The target is Bola-like protein, from fungi.

Target sequence: MLARLRPRSLRFYSTPSPPSGLSNNERALYQKLAKRFSPTALNVQDVSGGCGDFYAIVIASDEFKGLSKIKQHKLVNSALAEEIKSMHGLQLQTMLPGGK

Starting antibody Fv, with heavy (HC) and light (LC) chains each numbered sequentially: VH: QVQLVESGGGVVRPGRSLRLSCAASGFIFSIFSMNWVRQAPGKGLEWVAYISDDGSEKYYRDSVKGRFTISRDDSKNTLYLQMNSLRTEDTAVYYCARELYAYGADTGEFTTIDVWGLGTTVTVSS VL: DIVMTQSPLSLSVTPGEPASISCRSSQSLVDSNGNNFLDWYLQKPGHSPQLLIYLASKRLSGVPDRFSGSGSGTEYTLKISRVEAEDVGVYYCMQALQLPYTFGQGTKLEIK

Predicted structure:
Amino acid sequence: MLARLRPRSLRFYSTPSPPSGLSNNERALYQKLAKRFSPTALNVQDVSGGCGDFYAIVIASDEFKGLSKIKQHKLVNSALAEEIKSMHGLQLQTMLPGGK
Amino acid sequence: QVQLVESGGGVVRPGRSLRLSCAASGFIFSIFSMNWVRQAPGKGLEWVAYISDDGSEKYYRDSVKGRFTISRDDSKNTLYLQMNSLRTEDTAVYYCARELYAYGADTGEFTTIDVWGLGTTVTVSS
Amino acid sequence: DIVMTQSPLSLSVTPGEPASISCRSSQSLVDSNGNNFLDWYLQKPGHSPQLLIYLASKRLSGVPDRFSGSGSGTEYTLKISRVEAEDVGVYYCMQALQLPYTFGQGTKLEIK
Repeated sequence: MLARLRPRSLRFYSTPSPPSGLSNNERALYQKLAKRFSPTALNVQDVSGGCGDFYAIVIASDEFKGLSKIKQHKLVNSALAEEIKSMHGLQLQTMLPGGK
Repeated sequence: QVQLVESGGGVVRPGRSLRLSCAASGFIFSIFSMNWVRQAPGKGLEWVAYISDDGSEKYYRDSVKGRFTISRDDSKNTLYLQMNSLRTEDTAVYYCARELYAYGADTGEFTTIDVWGLGTTVTVSS
Repeated sequence: DIVMTQSPLSLSVTPGEPASISCRSSQSLVDSNGNNFLDWYLQKPGHSPQLLIYLASKRLSGVPDRFSGSGSGTEYTLKISRVEAEDVGVYYCMQALQLPYTFGQGTKLEIK
């Protein structure tokens, strides 16, 4: 019981460090999502070759528990409301920790 | 950076098989739907096949249905087209093409084919 | 299948002058959100196609602003305000509303 409560449950919310080589815009998105959702997995990528037209985001977080996929997407879109205005589109994959 | 590279084309006789591969790099392959599009010599573009991001949905143009099979291996970032019972009319350059499915602030959800590969040539002749 | 018809099929333009390419569909390309699912591609000689314009009028940021798309429903237009030598190639419209995706015949743009 103590081992379950101390190390593993607390560490479930740690976010990996941002990958090296992110653009300024990718890094800004990454940092904002990391702070808002404490994700267990996060990938942010400009999928338009650096032009900023399209972004793809894969995010796993306990914040998504009990939400439909539509509500999970709305939560992320709401957190990025200002940033989405400057892009042509956002492709989003949300999941629970462990890939669900 | 974002790149699609096809391979596996060649010269074959009618009735034979070829397998095309498309190596993807520079993006998260597993979240994109993918297409094959072909172009016969001196002709326009013709859509061939579609596969969804999770591989659960596959669609084919009528003239290749039952002969061609689209597939993907996300662990290898690779799209495939298995082409059986090839005919002279299948002679073309085959392009792998990425389909973006996105949400835009003023559009809502939409799709577009935004990235094309370099192409691989298939020649079916006796 | 949705039939896409381009005109003209060939166009020869003096550098610096405008060009206009029309695309017509056999049925409406408007989806339930009111978006026009028409894309424009340029295939430069010896190259694969590249996307210029999606949703009839949305230009990718790497595409020069001399390119513009317009239209709705069944009729669409690509305009080039001042043609440059790098614009040479074949232009295709494509409907992205439903499978099978279908293309126009192509419009070959050449410099006089």

All structures and binding effects here come from computation, not measurement.

If we swap HC aspartate 114 to arginine, is the binder predicted to hold the target any differently? Yes, it holds less well. This CDR-H3 aspartate only grazes the target's Phe54. The arginine design has no reliable pose, so whether size or charge is responsible stays unclear.

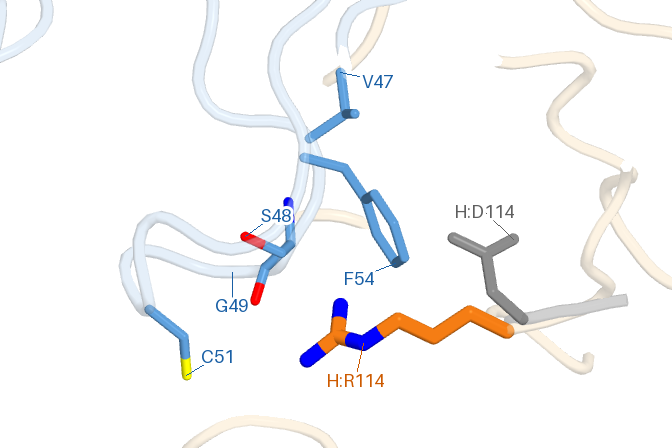
HC aspartate 114 (gray) to arginine (orange), overlaid on the parent pose, with target Val47, Cys51, Phe54 and neighbours in blue. Dashes in these pictures mark polar contacts in a single prediction; the discussion ignores those that don't recur across predictions.

Does predicted binding drop when we change HC tyrosine 103 to glutamate? Yes, it drops. This CDR-H3 tyrosine rests against the target's helical Asn77 and Ile84, and shares a backbone hydrogen bond with its Leu90. The new design cannot be placed confidently, but a charge plausibly suits this partly greasy patch poorly.

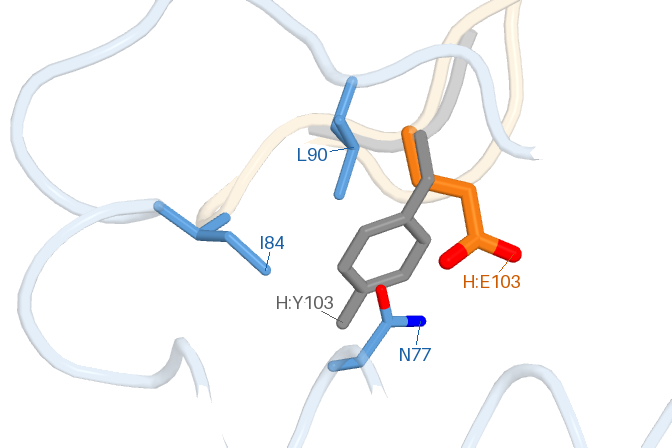
HC tyrosine 103 to glutamate, overlaid on the parent pose beside target Asn77, Ile84 and Leu90.

True or false: swapping HC tyrosine 101 to glutamate weakens predicted binding? False; it is roughly equal. The CDR-H3 tyrosine brushes the target's Gln91, while glutamate bonds to it through the backbone, which needs no particular side chain. The starting design remains the parent sequence.

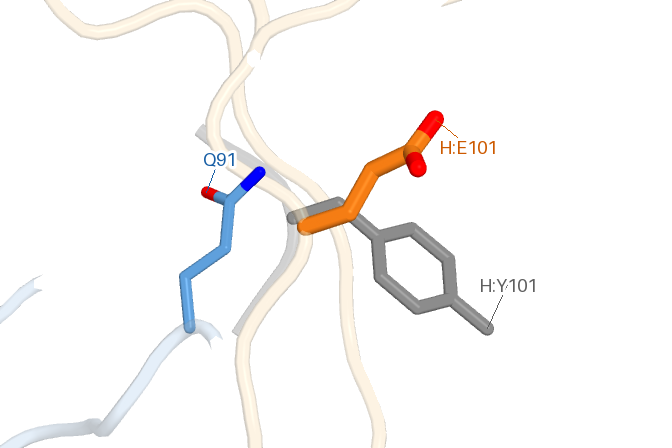
HC tyrosine 101 to glutamate, beside target Gln91.

Would HC aspartate 53 to tyrosine, together with HC glutamate 109 to arginine, tighten or loosen the modelled grip? Tighten it greatly. Neither acid has a steady target contact. Now HC Tyr53 in CDR-H2 grazes the target's Gln93, HC Arg109 in CDR-H3 hydrogen-bonds to its His73, and HC Phe27 settles against its Val47. Arginine's reach or the loss of negative charge may help, but the swaps cannot be credited separately. Both enter the parent sequence.

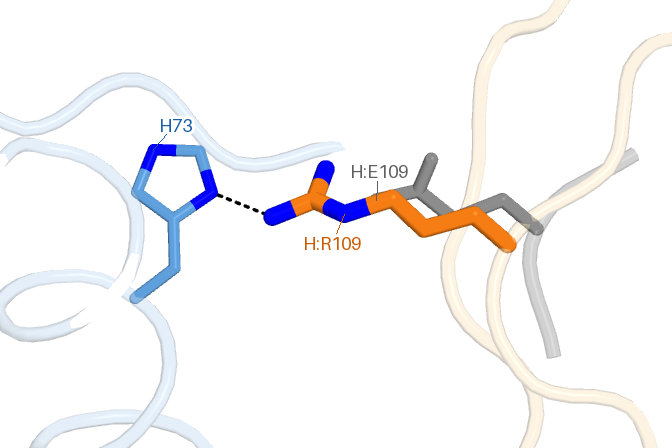
HC glutamate 109 to arginine, beside target His73.

What should we expect from HC tyrosine 53 to methionine plus HC tyrosine 103 to threonine? Binding is likely impaired, so neither is kept. Methionine merely brushes the target's Gln91. Threonine retains the backbone bond to target Leu90 but, perhaps being too short, loses the packing against Asn77 and Ile84. The bond from HC Arg109 to target His73 also disappears.

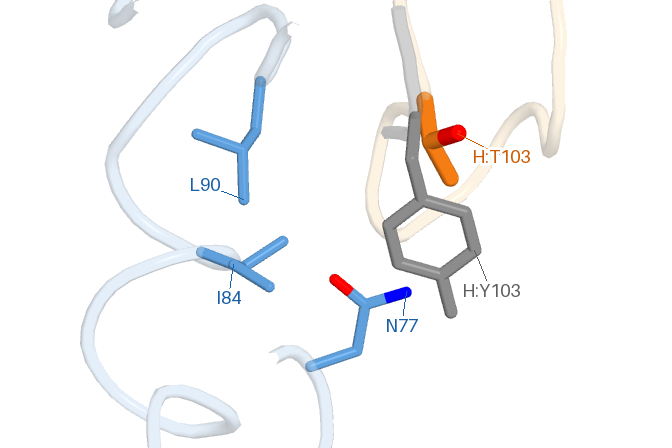
HC tyrosine 103 to threonine, with target Asn77, Ile84 and Leu90.

If we swap HC leucine 100 to histidine, does the predicted hold change? Yes, it weakens. This CDR-H3 leucine lies against the target's Phe54 and Gln91, and histidine keeps only Phe54. Nearby packing goes too, including LC Leu60 against target Phe54, suggesting that the polar ring unsettles its neighbours. Leucine stays.

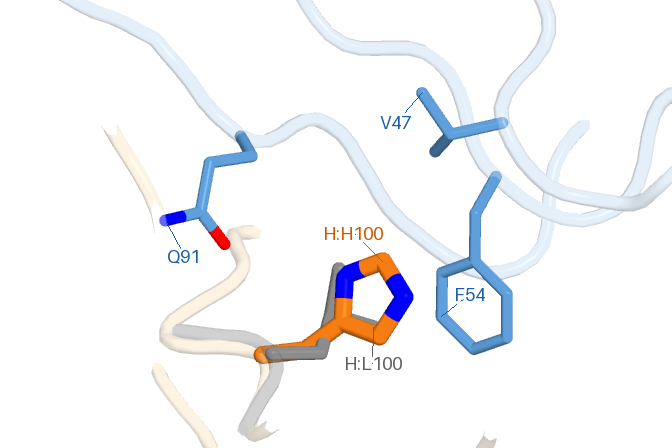
HC leucine 100 to histidine, with target Val47, Phe54 and Gln91.

After we change HC threonine 107 to glycine, does computed binding go down? No, it goes up, and glycine joins the parent sequence. Neither residue steadily touches the target. However, HC Tyr103 now packs against and hydrogen-bonds to the target's His73, while both it and HC Ala105 leave target Ile84. Glycine's flexibility may let CDR-H3 settle differently.

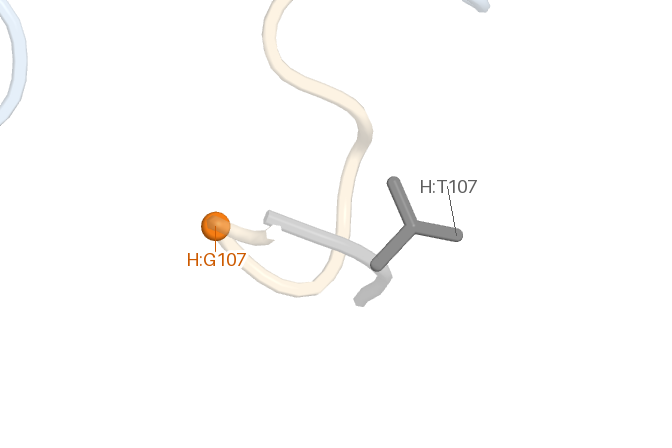
HC threonine 107 to glycine, with the old binder overlaid on the new pose and no target residue close enough to draw.

True or false: a design combining HC leucine 100 to valine and HC tyrosine 101 to glutamate is predicted to bind less tightly? True, much less, so both are dropped. The two positions keep their contacts with target Phe54 and Gln91, although HC Asp114 loses Phe54. That hardly explains so large a fall. Glutamate's earlier neutrality casts suspicion on valine, but that result comes from a different parent sequence.

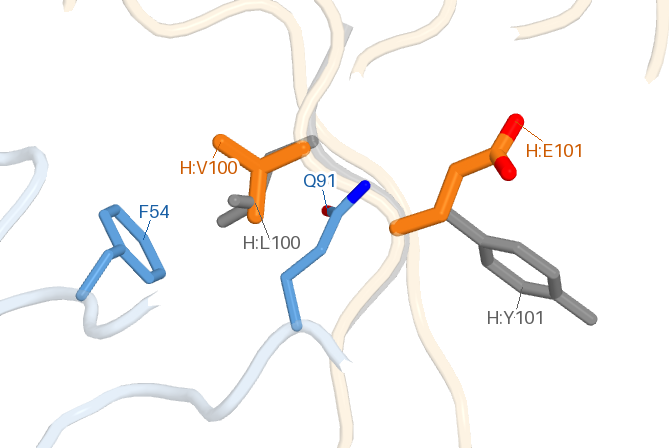
HC leucine 100 to valine and HC tyrosine 101 to glutamate, with target Phe54 and Gln91.

Would HC glycine 108 to histidine tighten or loosen the predicted grip? Tighten it, and the swap is carried forward. This CDR-H3 position has no steady target contact before or after, so the contacts do not explain the gain.

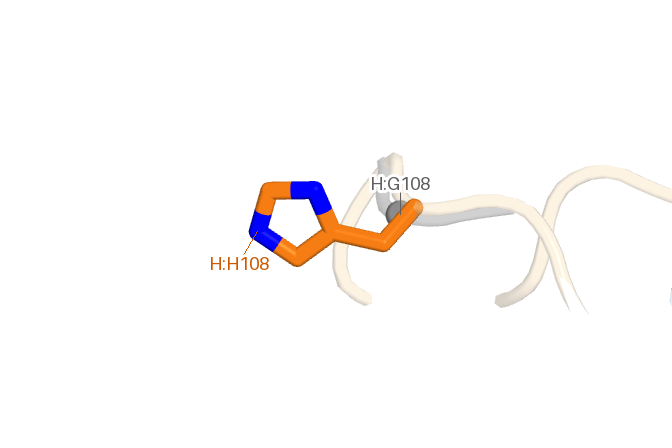
HC glycine 108 to histidine, with no target residue close enough to draw.

What is the expected outcome of HC leucine 100 to valine with HC phenylalanine 110 to tyrosine? Binding is likely far weaker, and the parent sequence stands. Valine still meets the target's Phe54, but tyrosine gives up phenylalanine's contact with its Gly89. HC Ala102 leaves target Gly89 and Leu90, and HC Tyr103 loses its bond to target His73. New LC contacts with target His88 apparently cannot offset this loosening of CDR-H3.

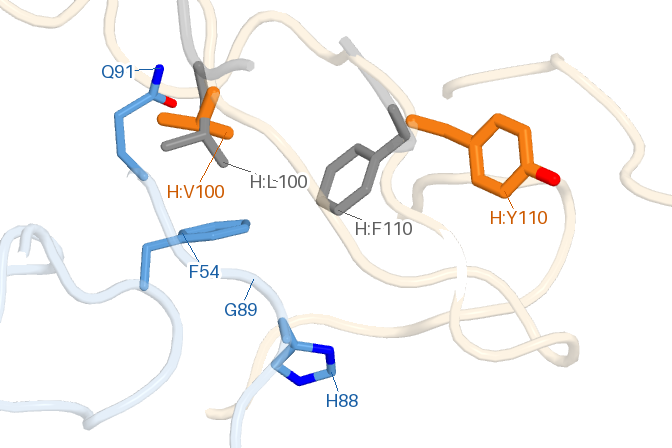
HC leucine 100 to valine and HC phenylalanine 110 to tyrosine, with target Phe54, His88, Gly89 and Gln91.

If we swap HC tyrosine 103 to leucine, does the modelled hold differ? Yes, it weakens sharply. Tyrosine lies against the target's His73, Asn77 and Leu92 and hydrogen-bonds to His73. Leucine keeps the backbone bond to target Leu90 and touches Asn77 and Ile84, but loses His73, as does HC Arg109. Greasiness alone seems insufficient here, and tyrosine stays.

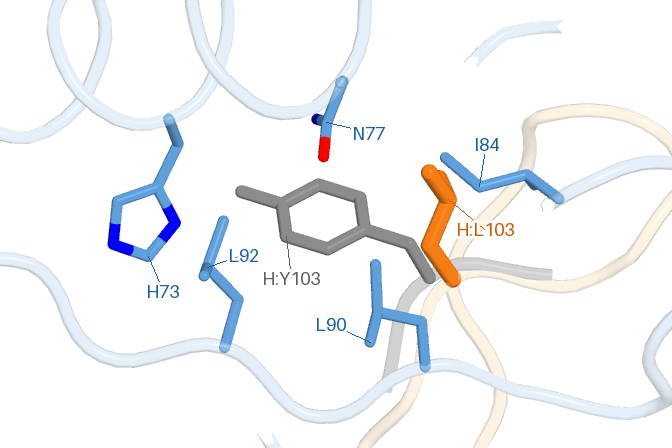
HC tyrosine 103 to leucine, with target His73, Asn77, Ile84, Leu90 and Leu92.

Does predicted binding fall after HC phenylalanine 32 to glutamate and HC tyrosine 53 to asparagine? Yes, steeply, so neither is kept. The CDR-H1 phenylalanine covers the target's Val47, Ala56 and Gln91, whereas glutamate only hydrogen-bonds to Gln91. Asparagine loses tyrosine's light touch on target Gln93, and backbone bonds from HC Ile28 and HC Ile31 vanish. Putting a charge on a hydrophobic patch is a plausible cause, though it is not tested alone.

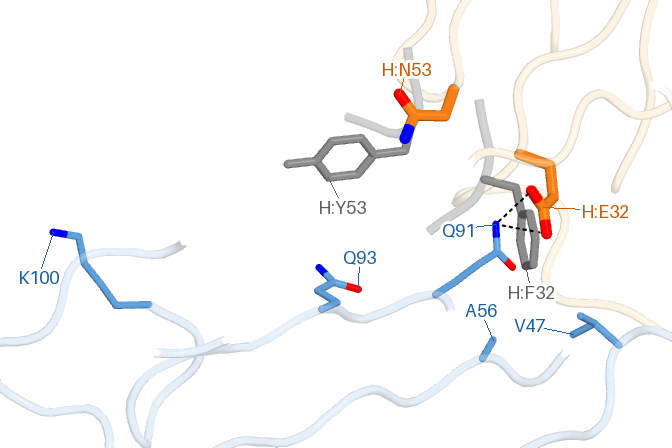
HC phenylalanine 32 to glutamate and HC tyrosine 53 to asparagine, with target Val47, Ala56, Gln91 and Gln93.

True or false: HC tyrosine 101 to histidine lowers computed affinity? False; it stays about level, and the parent sequence is unchanged. The backbone bond to the target's Gln91 survives, which again suggests that this side chain matters little. HC Arg109 loses its bond to target His73 without evident cost.

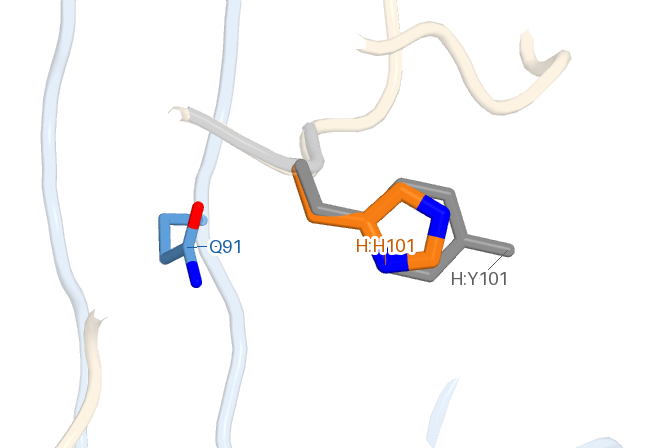
HC tyrosine 101 to histidine, beside target Gln91.

Would HC tyrosine 103 to methionine tighten or loosen the expected grip? Loosen it greatly, so it is set aside. Like leucine, methionine meets the target's Asn77 and Ile84 and keeps the backbone bond to Leu90, but misses His73 and Leu92. A flexible chain apparently cannot replace the ring and its hydroxyl.

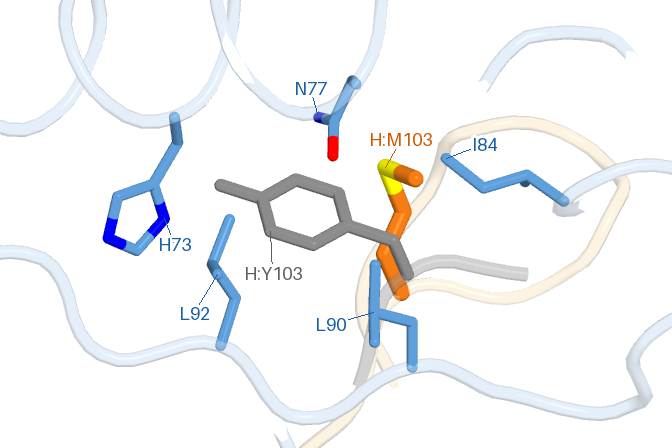
HC tyrosine 103 to methionine, with target His73, Asn77, Ile84, Leu90 and Leu92.

How should HC isoleucine 31 to phenylalanine compare with the parent sequence? Binding is predicted to be much poorer. This CDR-H1 isoleucine nestles against Val58, Gln91 and Gln93 on the target's strands. Phenylalanine keeps Val58 and the backbone bond to Gln91, but trades packing against both glutamines for target Ala56, which HC Phe32 loses. The larger ring may crowd its neighbour, and isoleucine stays.

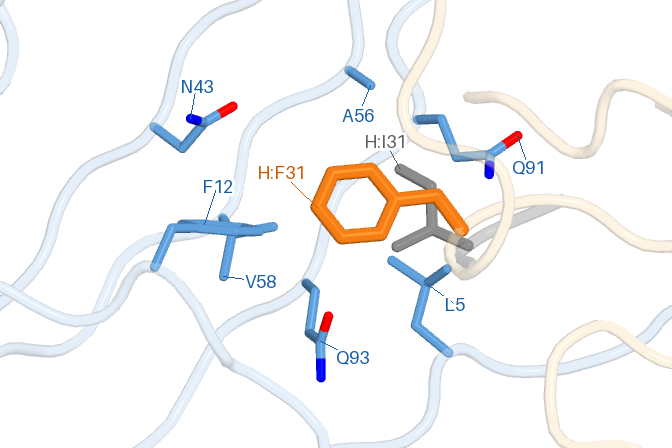
HC isoleucine 31 to phenylalanine, with the old binder overlaid on the new pose near target Ala56, Val58, Gln91 and Gln93.

If we pair HC glycine 26 to tryptophan with HC tyrosine 103 to methionine, does the predicted hold change? Yes, it is far weaker, and neither swap is kept. Tryptophan in CDR-H1 preserves glycine's backbone bond to the target's Gln45, while methionine again forfeits target His73 and Leu92. Methionine alone already does great harm, so tryptophan's own effect is unclear.

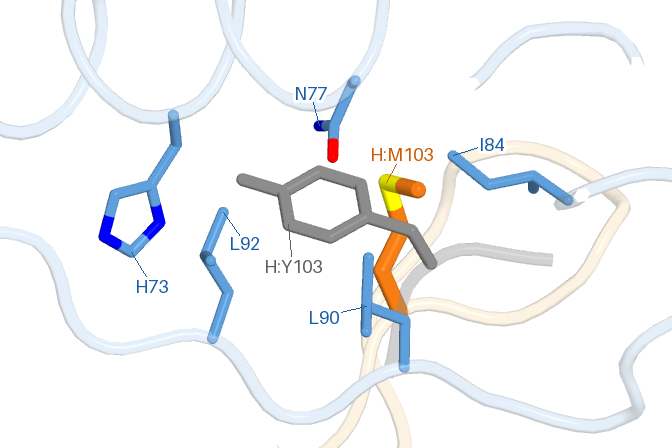
HC tyrosine 103 to methionine in the paired design, with target His73, Asn77, Ile84, Leu90 and Leu92.

Does computed binding go down with HC isoleucine 31 to glutamate? Yes, a long way. Glutamate keeps the target's Val58 and the backbone bond to its Gln91, but no longer packs against Gln91 or Gln93. HC Phe27 and HC Arg98 also lose their packing against target Val47. Partly burying a charge here is probably costly, and the swap is dropped.

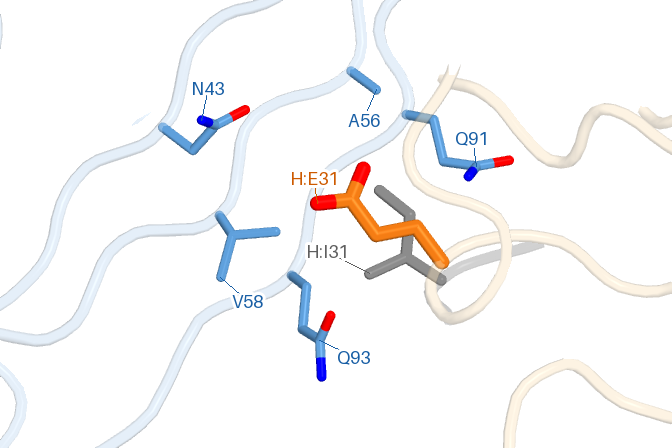
HC isoleucine 31 to glutamate, with target Asn43, Ala56, Val58, Gln91 and Gln93.

The best design carries four HC swaps: aspartate 53 to tyrosine, threonine 107 to glycine, glycine 108 to histidine and glutamate 109 to arginine. It is predicted to bind far better than the start, with moderate confidence in the modelled interface.

Final sequence: VH: QVQLVESGGGVVRPGRSLRLSCAASGFIFSIFSMNWVRQAPGKGLEWVAYISYDGSEKYYRDSVKGRFTISRDDSKNTLYLQMNSLRTEDTAVYYCARELYAYGADGHRFTTIDVWGLGTTVTVSS VL: DIVMTQSPLSLSVTPGEPASISCRSSQSLVDSNGNNFLDWYLQKPGHSPQLLIYLASKRLSGVPDRFSGSGSGTEYTLKISRVEAEDVGVYYCMQALQLPYTFGQGTKLEIK

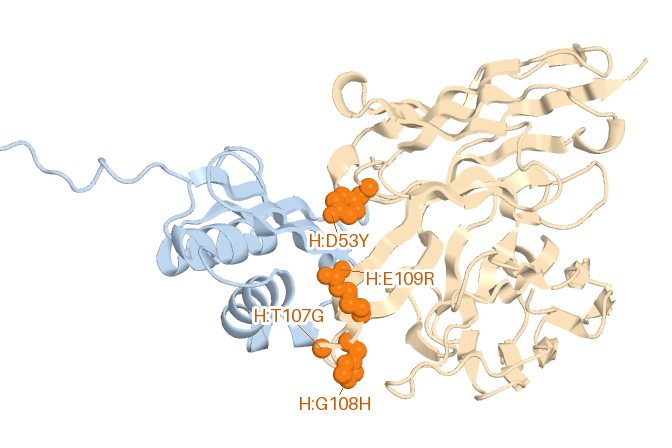
The final complex, with the target pale blue, the binder pale orange and the changed side chains as orange spheres.

Against this target, the predictions favor tyrosine at HC 103, its side chain meeting the target's His73 and its backbone pairing with Leu90. Along the target's strands they favor hydrophobic HC Ile31 and aromatic HC Phe32, with HC Leu100 against target Phe54. LC Tyr54, Leu60 and Ser61 add contacts around target Asp53, Phe54 and His88, though they go untested.

The predicted gains come from positions that start without steady contacts: HC Tyr53 and Arg109 together, then HC Gly107 and His108. HC 101, which bonds through its backbone, tolerates either single swap tried. The predictions disfavor replacing HC Tyr103 or Leu100, putting arginine at HC 114, enlarging HC Ile31, and placing an acid at HC 31 or, probably, HC 32.